# Helices against the acidic face of a GspE N-terminal domain

A phenylalanine in a loop of the target sits in a site rich in aspartate and glutamate, so a binder meets hydrocarbon and negative charge side by side. The target is a type II secretion system GspE N-terminal domain-containing protein from a Dependentiae bacterium, and the binder is a 64-residue minibinder.

Target sequence: MKSANLIEGLSIILARDHLLKFTDIQALKKSFDYDEDISFEDFLLEGEFISKSDLLQALSEYYQVPQCDVTGVFLDHYLMTLIPRDVLIEHIMVPYLREGDTLWVVAAEPKDPHLPVVLGQYMTHSFSFMVGLPQDILTAIEEYTDESDTYQPNDIANRLMERSAPEIYTPDQYDERIPLLIEENDDEYESK

Starting binder: SQERRARRVRADLEERAKDDPEAAYYLEDFRYYLREAEEGGDDEGPRRRFLRFLIRYEFRRYLQ

Here is the predicted structure of the unmutated complex.
Amino acid sequence: MKSANLIEGLSIILARDHLLKFTDIQALKKSFDYDEDISFEDFLLEGEFISKSDLLQALSEYYQVPQCDVTGVFLDHYLMTLIPRDVLIEHIMVPYLREGDTLWVVAAEPKDPHLPVVLGQYMTHSFSFMVGLPQDILTAIEEYTDESDTYQPNDIANRLMERSAPEIYTPDQYDERIPLLIEENDDEYESK
Amino acid sequence: SQERRARRVRADLEERAKDDPEAAYYLEDFRYYLREAEEGGDDEGPRRRFLRFLIRYEFRRYLQ
């Protein structure tokens, strides 16, 4: 089960790096409720047990992919139109950057084998994955897409044909392509 | 849904508060955050503060 494997693997990293004490981790595992509509990652952040920066770094190690704080980057609105909103929400992912024939995608579960298959229905790129925080990804989807962008059979066919069009930007033209660090000072959600 | 966590925490606090002044203090906090969340309407801030209180309370309980 994905959540159980993540909780155990992440716990090892968090304890090794002295980000959480072993006894604290055990209490957190006992208090985590699998029936609540919250990921373990967002549970840790909501309770303020770990910083976003430290958590993303641990997730990047666990998954062996680069990290991305989606709140700290500009997502390309055109790329967001290439995949239906409901597909992005279902798989908790967003396209981030096109580099030639490669599309970089930020996902909450970057090693899910379904992601390349699903993305391949809408585009013919190679896919490379980064890890992002689930709630931040979902919030970004809401901010960059319209609820009317749900899957429509005719829409999908038209979007696939448009995605065969020439690239509208080239890779390596600006400095925002892959964030390596998150900016905790850009978090606008605060209790005052 | 987080309603289950809220019910667990309320039940624990009400039982403890019968003879523990510290628990009575946290029960007042529970009521404050709950009221704020109920009165906040569409504002996520109060709801997130209530959730944070619940998460941190149960964490401390499992620590002993």
């Amino acid at each position: 089960m994905k959540s159980a494997n993540l909780i155990e693997g992440l716990s090892i990293i968090l304890a090794r790096d002295h980000l959480l004490k072993f006894t604290d981790i055990q209490a957190l595992k006992k208090s985590f409720d699998y029936d609540e509509d919250i990921s373990f990652e967002d549970f840790l952040l909501e309770g303020e047990f770990i910083s976003k920066s430290d958590l993303l770094q641990a997730l990047s190690e666990y998954y062996q992919v680069p990290q991305c704080d989606v709140t700290g980057v500009f997502l390309d609105h055109y790329l967001m139109t290439l995949i239906p909103r409901d597909v992005l929400i279902e798989h908790i992912m967003v396209p981030y950057l096109r580099e030639g024939d490669t599309l970089w995608v930020v996902a909450a579960e970057p090693k899910d084998p379904h992601l390349p298959v699903v993305l391949g229905q809408y585009m013919t790129h190679s896919f490379s994955f980064m890890v992002g925080l689930p709630q931040d990804i979902l919030t970004a989807i809401e901010e960059y897409t319209d609820e009317s962008d749900t899957y429509q059979p005719n829409d999908i066919a038209n979007r696939l044909m448009e995605r065969s069009a020439p690239e509208i930007y080239t890779p390596d033209q600006y400095d925002e392509r892959i964030p390596l660090l998150i900016e905790e000072n850009d978090d606008e959600y605060e209790s005052k | 849904s987080q309603e289950r966590r809220a019910r667990r925490v309320r039940a624990d606090l009400e039982e403890r508060a019968k003879d523990d002044p510290e628990a009575a203090y946290y029960l007042e906090d529970f009521r404050y955050y709950l009221r704020e969340a109920e009165e906040g309407g569409d504002d996520e801030g109060p709801r997130r503060r209530f959730l944070r209180f619940l998460i941190r309370y149960e964490f401390r309980r499992y620590l002993q």

Structures and effects alike come from prediction, and no experiment confirms them. The binder meets the site with helices 1 and 3. Each round makes one mutation in the running best, initially the starting design.

## Helix 3, from the aromatic patch to the glutamates

Round 1 makes F59->N in helix 3, where the binder's ring lies against target residues D24, A27, L28 and F49. Computed binding goes down sharply, and the variant cannot be placed reliably on the target. A small, polar amide is probably a poor cover for this largely nonpolar patch.

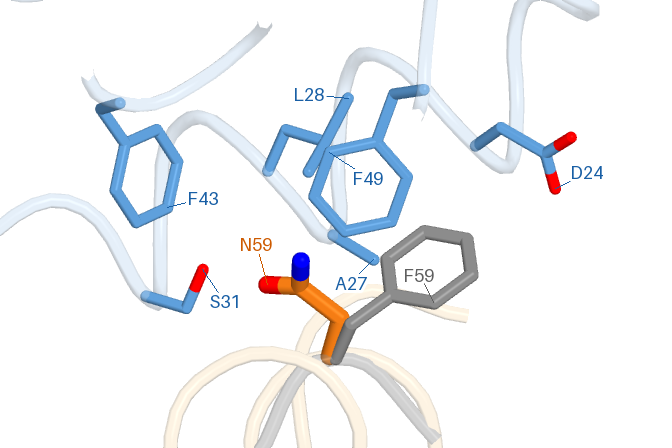
F59->N, overlaid on the earlier pose near target D24, A27, L28, S31, F43 and F49, with the old side chain gray, the new one orange and target residues blue. Here and below, any dashes link polar atoms that lie close in one sampled model; the description keeps to bonds found in a majority of the models.

Round 2 tries R48->M, replacing a helix 3 arginine that rests against target E46 and forms a salt bridge with it. The result is a predicted loss. Methionine still touches E46, but the binder moves and the bridge is gone, which suggests that the charge matters.

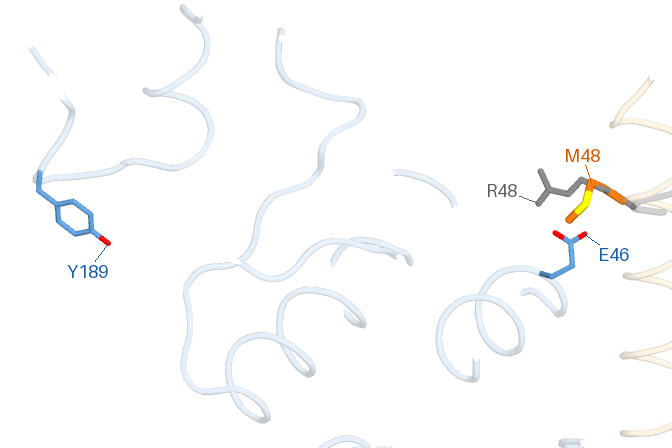
R48->M, with target E46 and Y189.

In round 3, R48->L puts a branched hydrocarbon in place of the same partner of E46. This variant is inferior by the score. Leucine also keeps the touch in an altered pose, so neither nonpolar shape seems to make up for the ion pair.

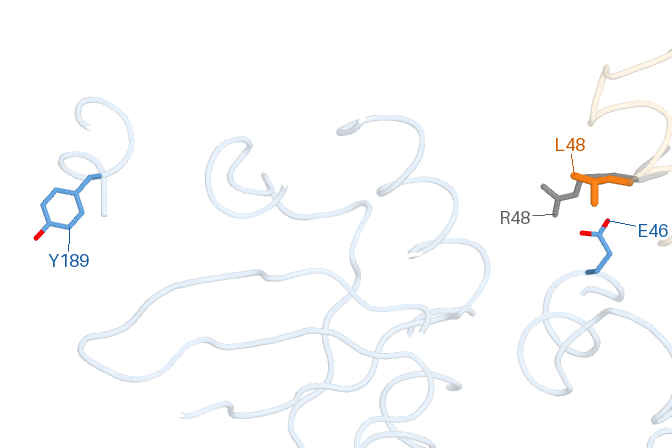
R48->L, with target E46 and Y189.

Round 4 brings F59->M to the ring that covers target D24, A27, L28 and F49. Predicted affinity decreases steeply, and no dependable binding arrangement emerges. Since methionine is hydrophobic too, the patch appears to call for the breadth and rigidity of a ring.

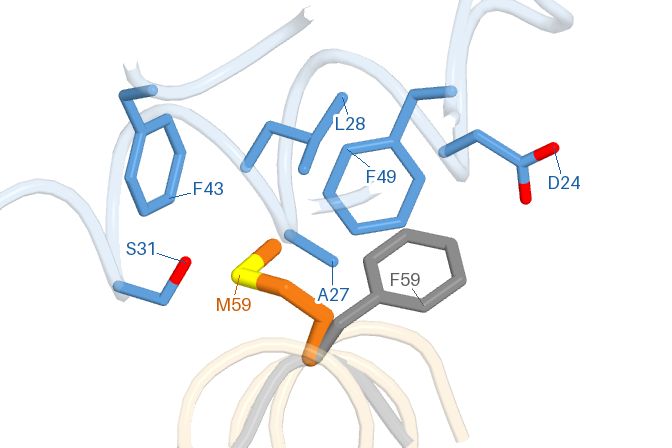
M59 of the F59->M variant, superimposed on the earlier pose beside target D24, A27, L28, S31, F43 and F49.

Round 5 makes R52->K. This helix 3 arginine forms salt bridges with target E46 and E48, leans on E48 and hydrogen-bonds to the E46 backbone. Computed binding goes up, and the variant becomes the running best. Lysine keeps only the contact and bridge with E48, while binder I55 now reaches target G47 and binder R56 reaches F49. The slimmer cation may let its neighbours settle closer, a benefit that could outweigh the lost bonds.

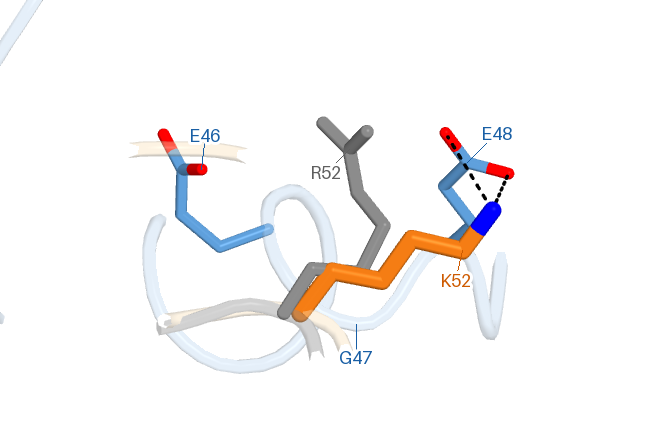
R52->K, with target E46, G47 and E48.

## The acidic loops

Round 6 reverses a charge in helix 1 with R5->E. The arginine lies along target E36, pairs with its charge and hydrogen-bonds to the backbone of S31. The predicted effect is strongly negative, and the binder's position becomes uncertain. Glutamate cannot donate that hydrogen bond and is likely repelled by E36.

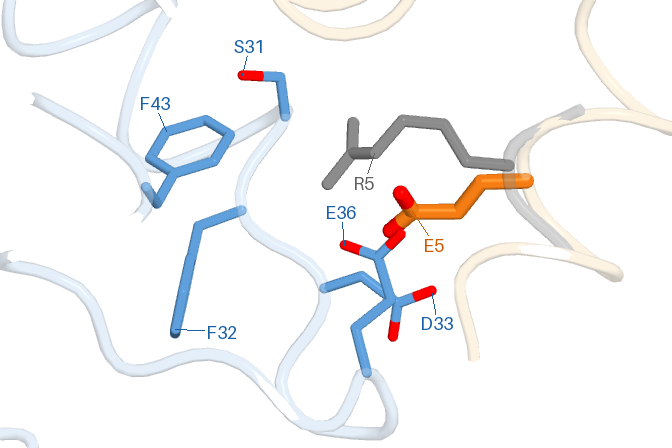
R5->E, laid onto the earlier pose, with target S31, F32, D33, E36 and F43.

Round 7, K52->G, removes the side chain that touches and pairs with target E48. A large predicted loss follows. Glycine only grazes E46 and G47, and the binder repositions. Binder R5 gains a hydrogen bond to S31, and R48 gains contact with E46 and Q135. However, the R8 bridge to target D33, the L51 contact with E46 and the R56 bond to G47 all disappear. Position 52 seems to need a charge that reaches E48, and glycine may also loosen the helix.

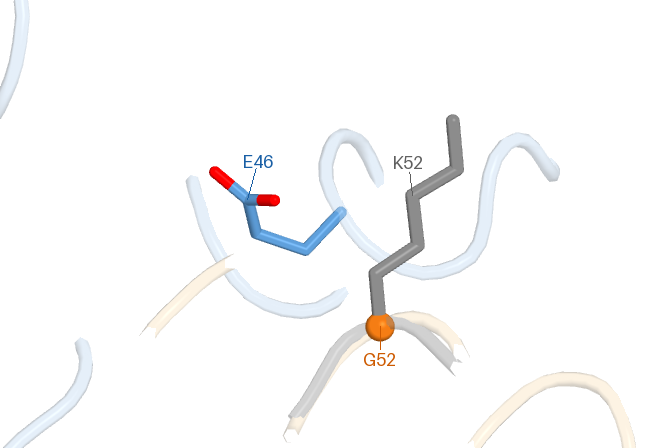
K52->G beside target E46, with the old binder laid onto the new pose.

Round 8 tests R4->A in helix 1, where the arginine forms salt bridges with target D33 and D35 and rests on D35. Predicted affinity decreases. Alanine merely brushes D33, the binder sits differently, and its I55 loses touch with target G47. A methyl group presumably lacks both the reach and the charge for these aspartates.

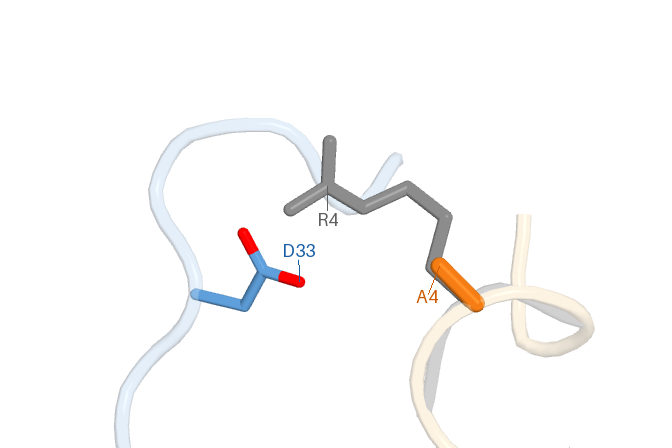
R4->A near target D33, with the previous binder superimposed on the new pose.

## Along helix 3 toward the binder's C-terminus

In round 9, I55->V shortens a side chain that nestles against target F43, E46, G47 and F49. The variant is far inferior by the score. Valine keeps these neighbours except E46, but the binder realigns. Its R4 trades target D33 for D37, while R5 gives up its S31 hydrogen bond and its close contact with E36, and pairs with D35. Isoleucine's extra carbon may help set the seating of the whole binder, including helix 1.

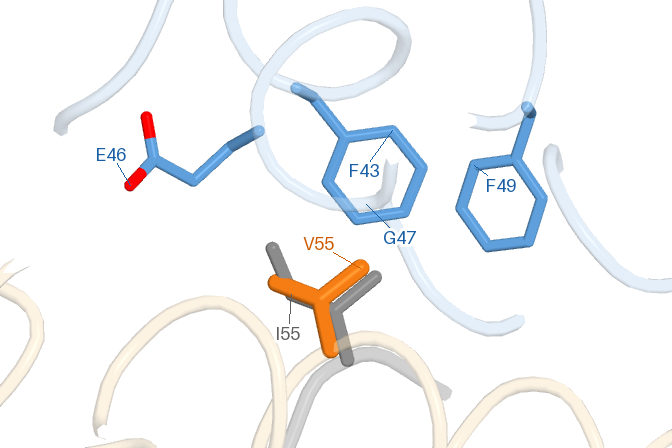
I55->V, with target F43, E46, G47 and F49.

Round 10 makes Y62->A near the end of helix 3, where the tyrosine lies across target A27, K30 and S31. The predicted effect is positive, and the running best now carries R52->K/Y62->A. Alanine retains A27 and K30 in an adjusted pose. The contacts alone do not explain the gain, though less bulk may ease the fit against the target's helix, and alanine favors helical structure.

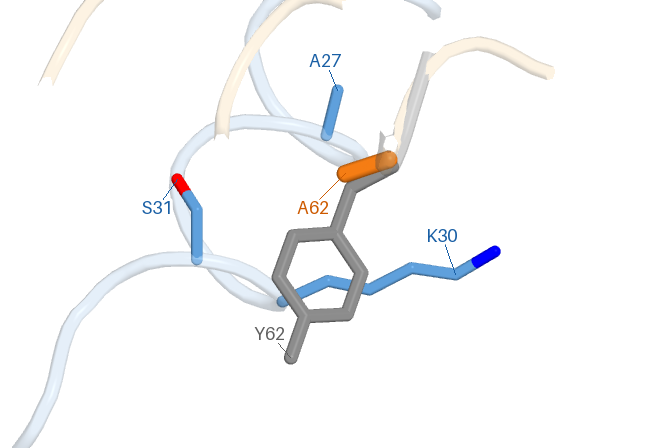
Y62->A, with target A27, K30 and S31 and the old binder laid onto the new pose.

Round 11 tries R56->H. This helix 3 arginine hydrogen-bonds to the backbone of target G47 and lies against F49. Computed binding goes down a long way. Histidine keeps both interactions and also presses on G47, but the binder is displaced and its I55 loses G47. These small differences hardly account for so large a drop. Arginine's length and charge may matter on this acidic surface, since histidine is shorter and mostly neutral.

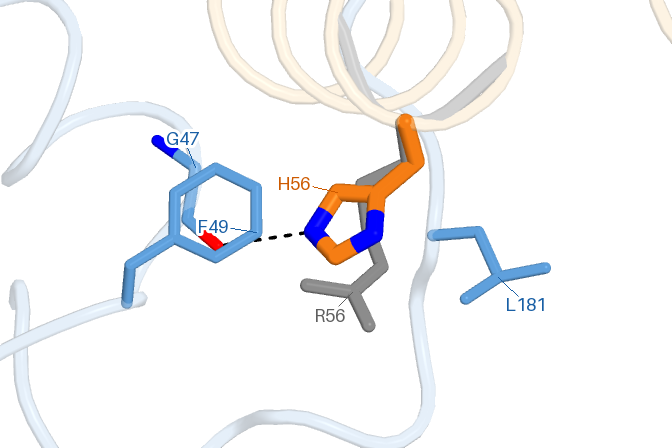
R56->H, with target G47, F49 and L181 and the previous binder fitted to the new pose.

## Helix 1 and the surroundings of target F49

Round 12 makes R4->Q, replacing an arginine whose salt bridge in the running best is to target D33. The outcome is a predicted loss. Glutamine only skims D33 and D35 as the binder changes position. Taken with the alanine variant, this suggests that the loop prefers a positive charge, for which neutral polarity is no substitute.

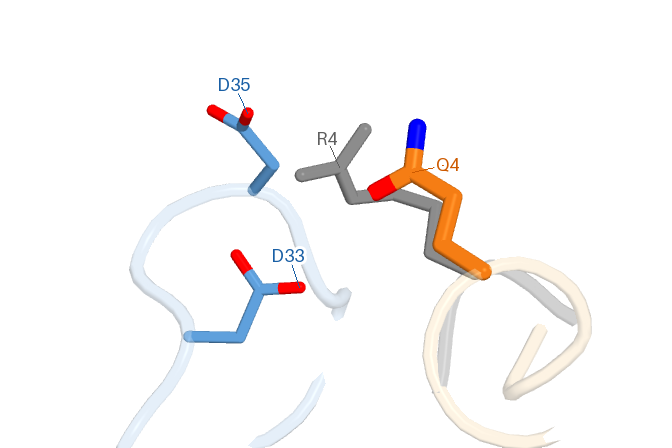
R4->Q near target D33 and D35, with the old binder overlaid on the new pose.

Round 13, F59->Y, adds a hydroxyl to the ring that meets target D24, A27, L28 and F49. Predicted affinity decreases, though less severely than with asparagine or methionine. Tyrosine keeps all these contacts and adds a hydrogen bond to D24. The ring apparently preserves the fit, but the new bond may not repay the cost of stripping water from the hydroxyl and the carboxylate.

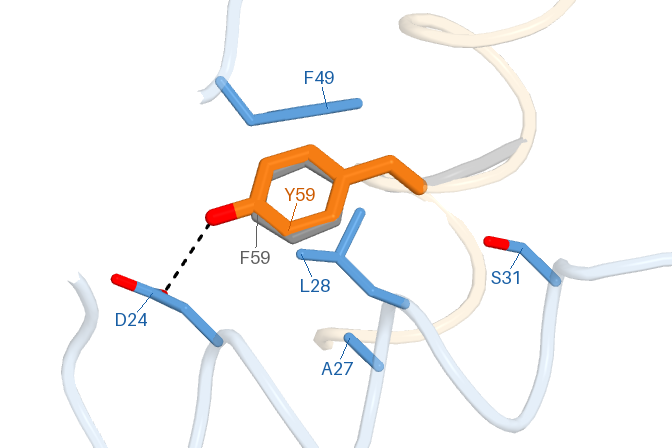
F59->Y, with target D24, A27, L28, S31 and F49.

In round 14, R56->A truncates the arginine that bonds to the target's G47 backbone and flanks F49. The predicted effect is heavily negative, leaving no trustworthy placement of the binder. Alanine offers neither a side-chain hydrogen-bond donor nor much surface. Both this result and the histidine one fit a need for a long, positively charged side chain.

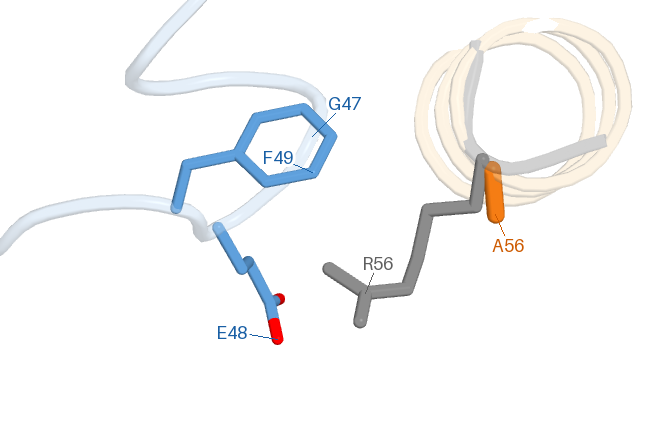
R56->A, superimposed on the earlier pose, with target G47, E48 and F49.

Round 15 makes A6->G at a helix 1 position with no consistent target contact. Computed binding is essentially unchanged, and the running best stays. The pose moves, but glycine likewise finds no lasting partner, so this position probably contributes little to recognition.

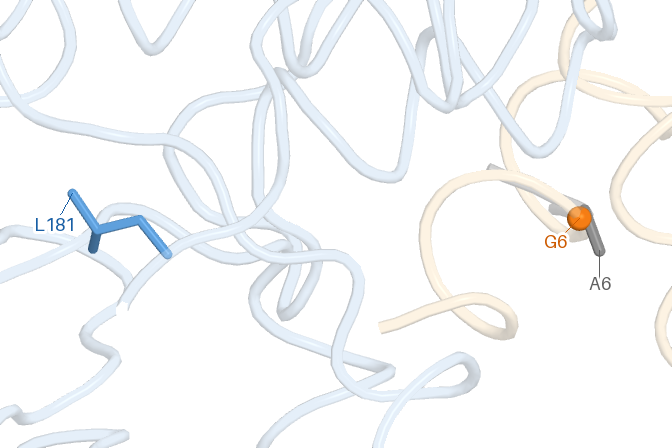
A6->G, with target L181.

## The whole interface

The best design overall is the round 10 variant, R52->K/Y62->A. It shows a large predicted gain over the start, and its interface is modelled with confidence.

Final binder: SQERRARRVRADLEERAKDDPEAAYYLEDFRYYLREAEEGGDDEGPRRRFLKFLIRYEFRRALQ

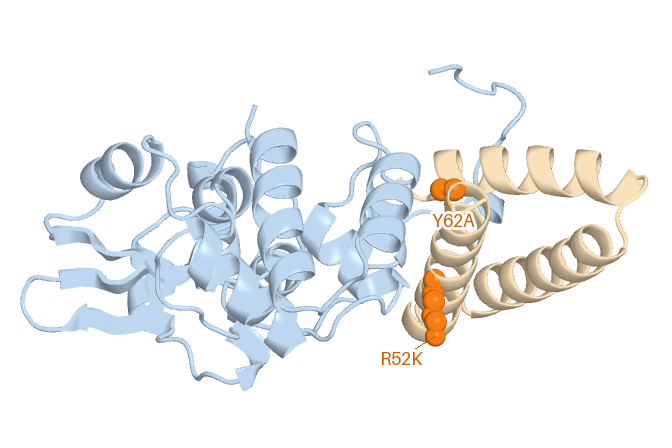
The final complex, with the target pale blue, the binder pale orange and the side chains changed by R52->K/Y62->A as orange spheres.

The predictions favor a closely fitted nonpolar centre bordered by positive charge. At the centre, binder F59 covers target D24, A27, L28 and F49, and I55 meets F43, G47 and F49. Phenylalanine is preferred at 59 over a polar, flexible or hydroxyl-bearing replacement, and isoleucine at 55 over the shorter valine. Beside them, R56 bonds to the G47 backbone and flanks F49, a role that histidine and alanine fill poorly.

Around that centre, the predictions favor binder arginines at 4 for target D33, at 5 for E36 and the S31 backbone, and at 48 for E46, with lysine at 52 for E48. Binder R8, L51 and L63 also touch the target but are untested. The changes to avoid are neutralizing or reversing the tested charges, shrinking the central side chains, and restoring tyrosine at 62, where alanine is predicted to fit better against target A27 and K30.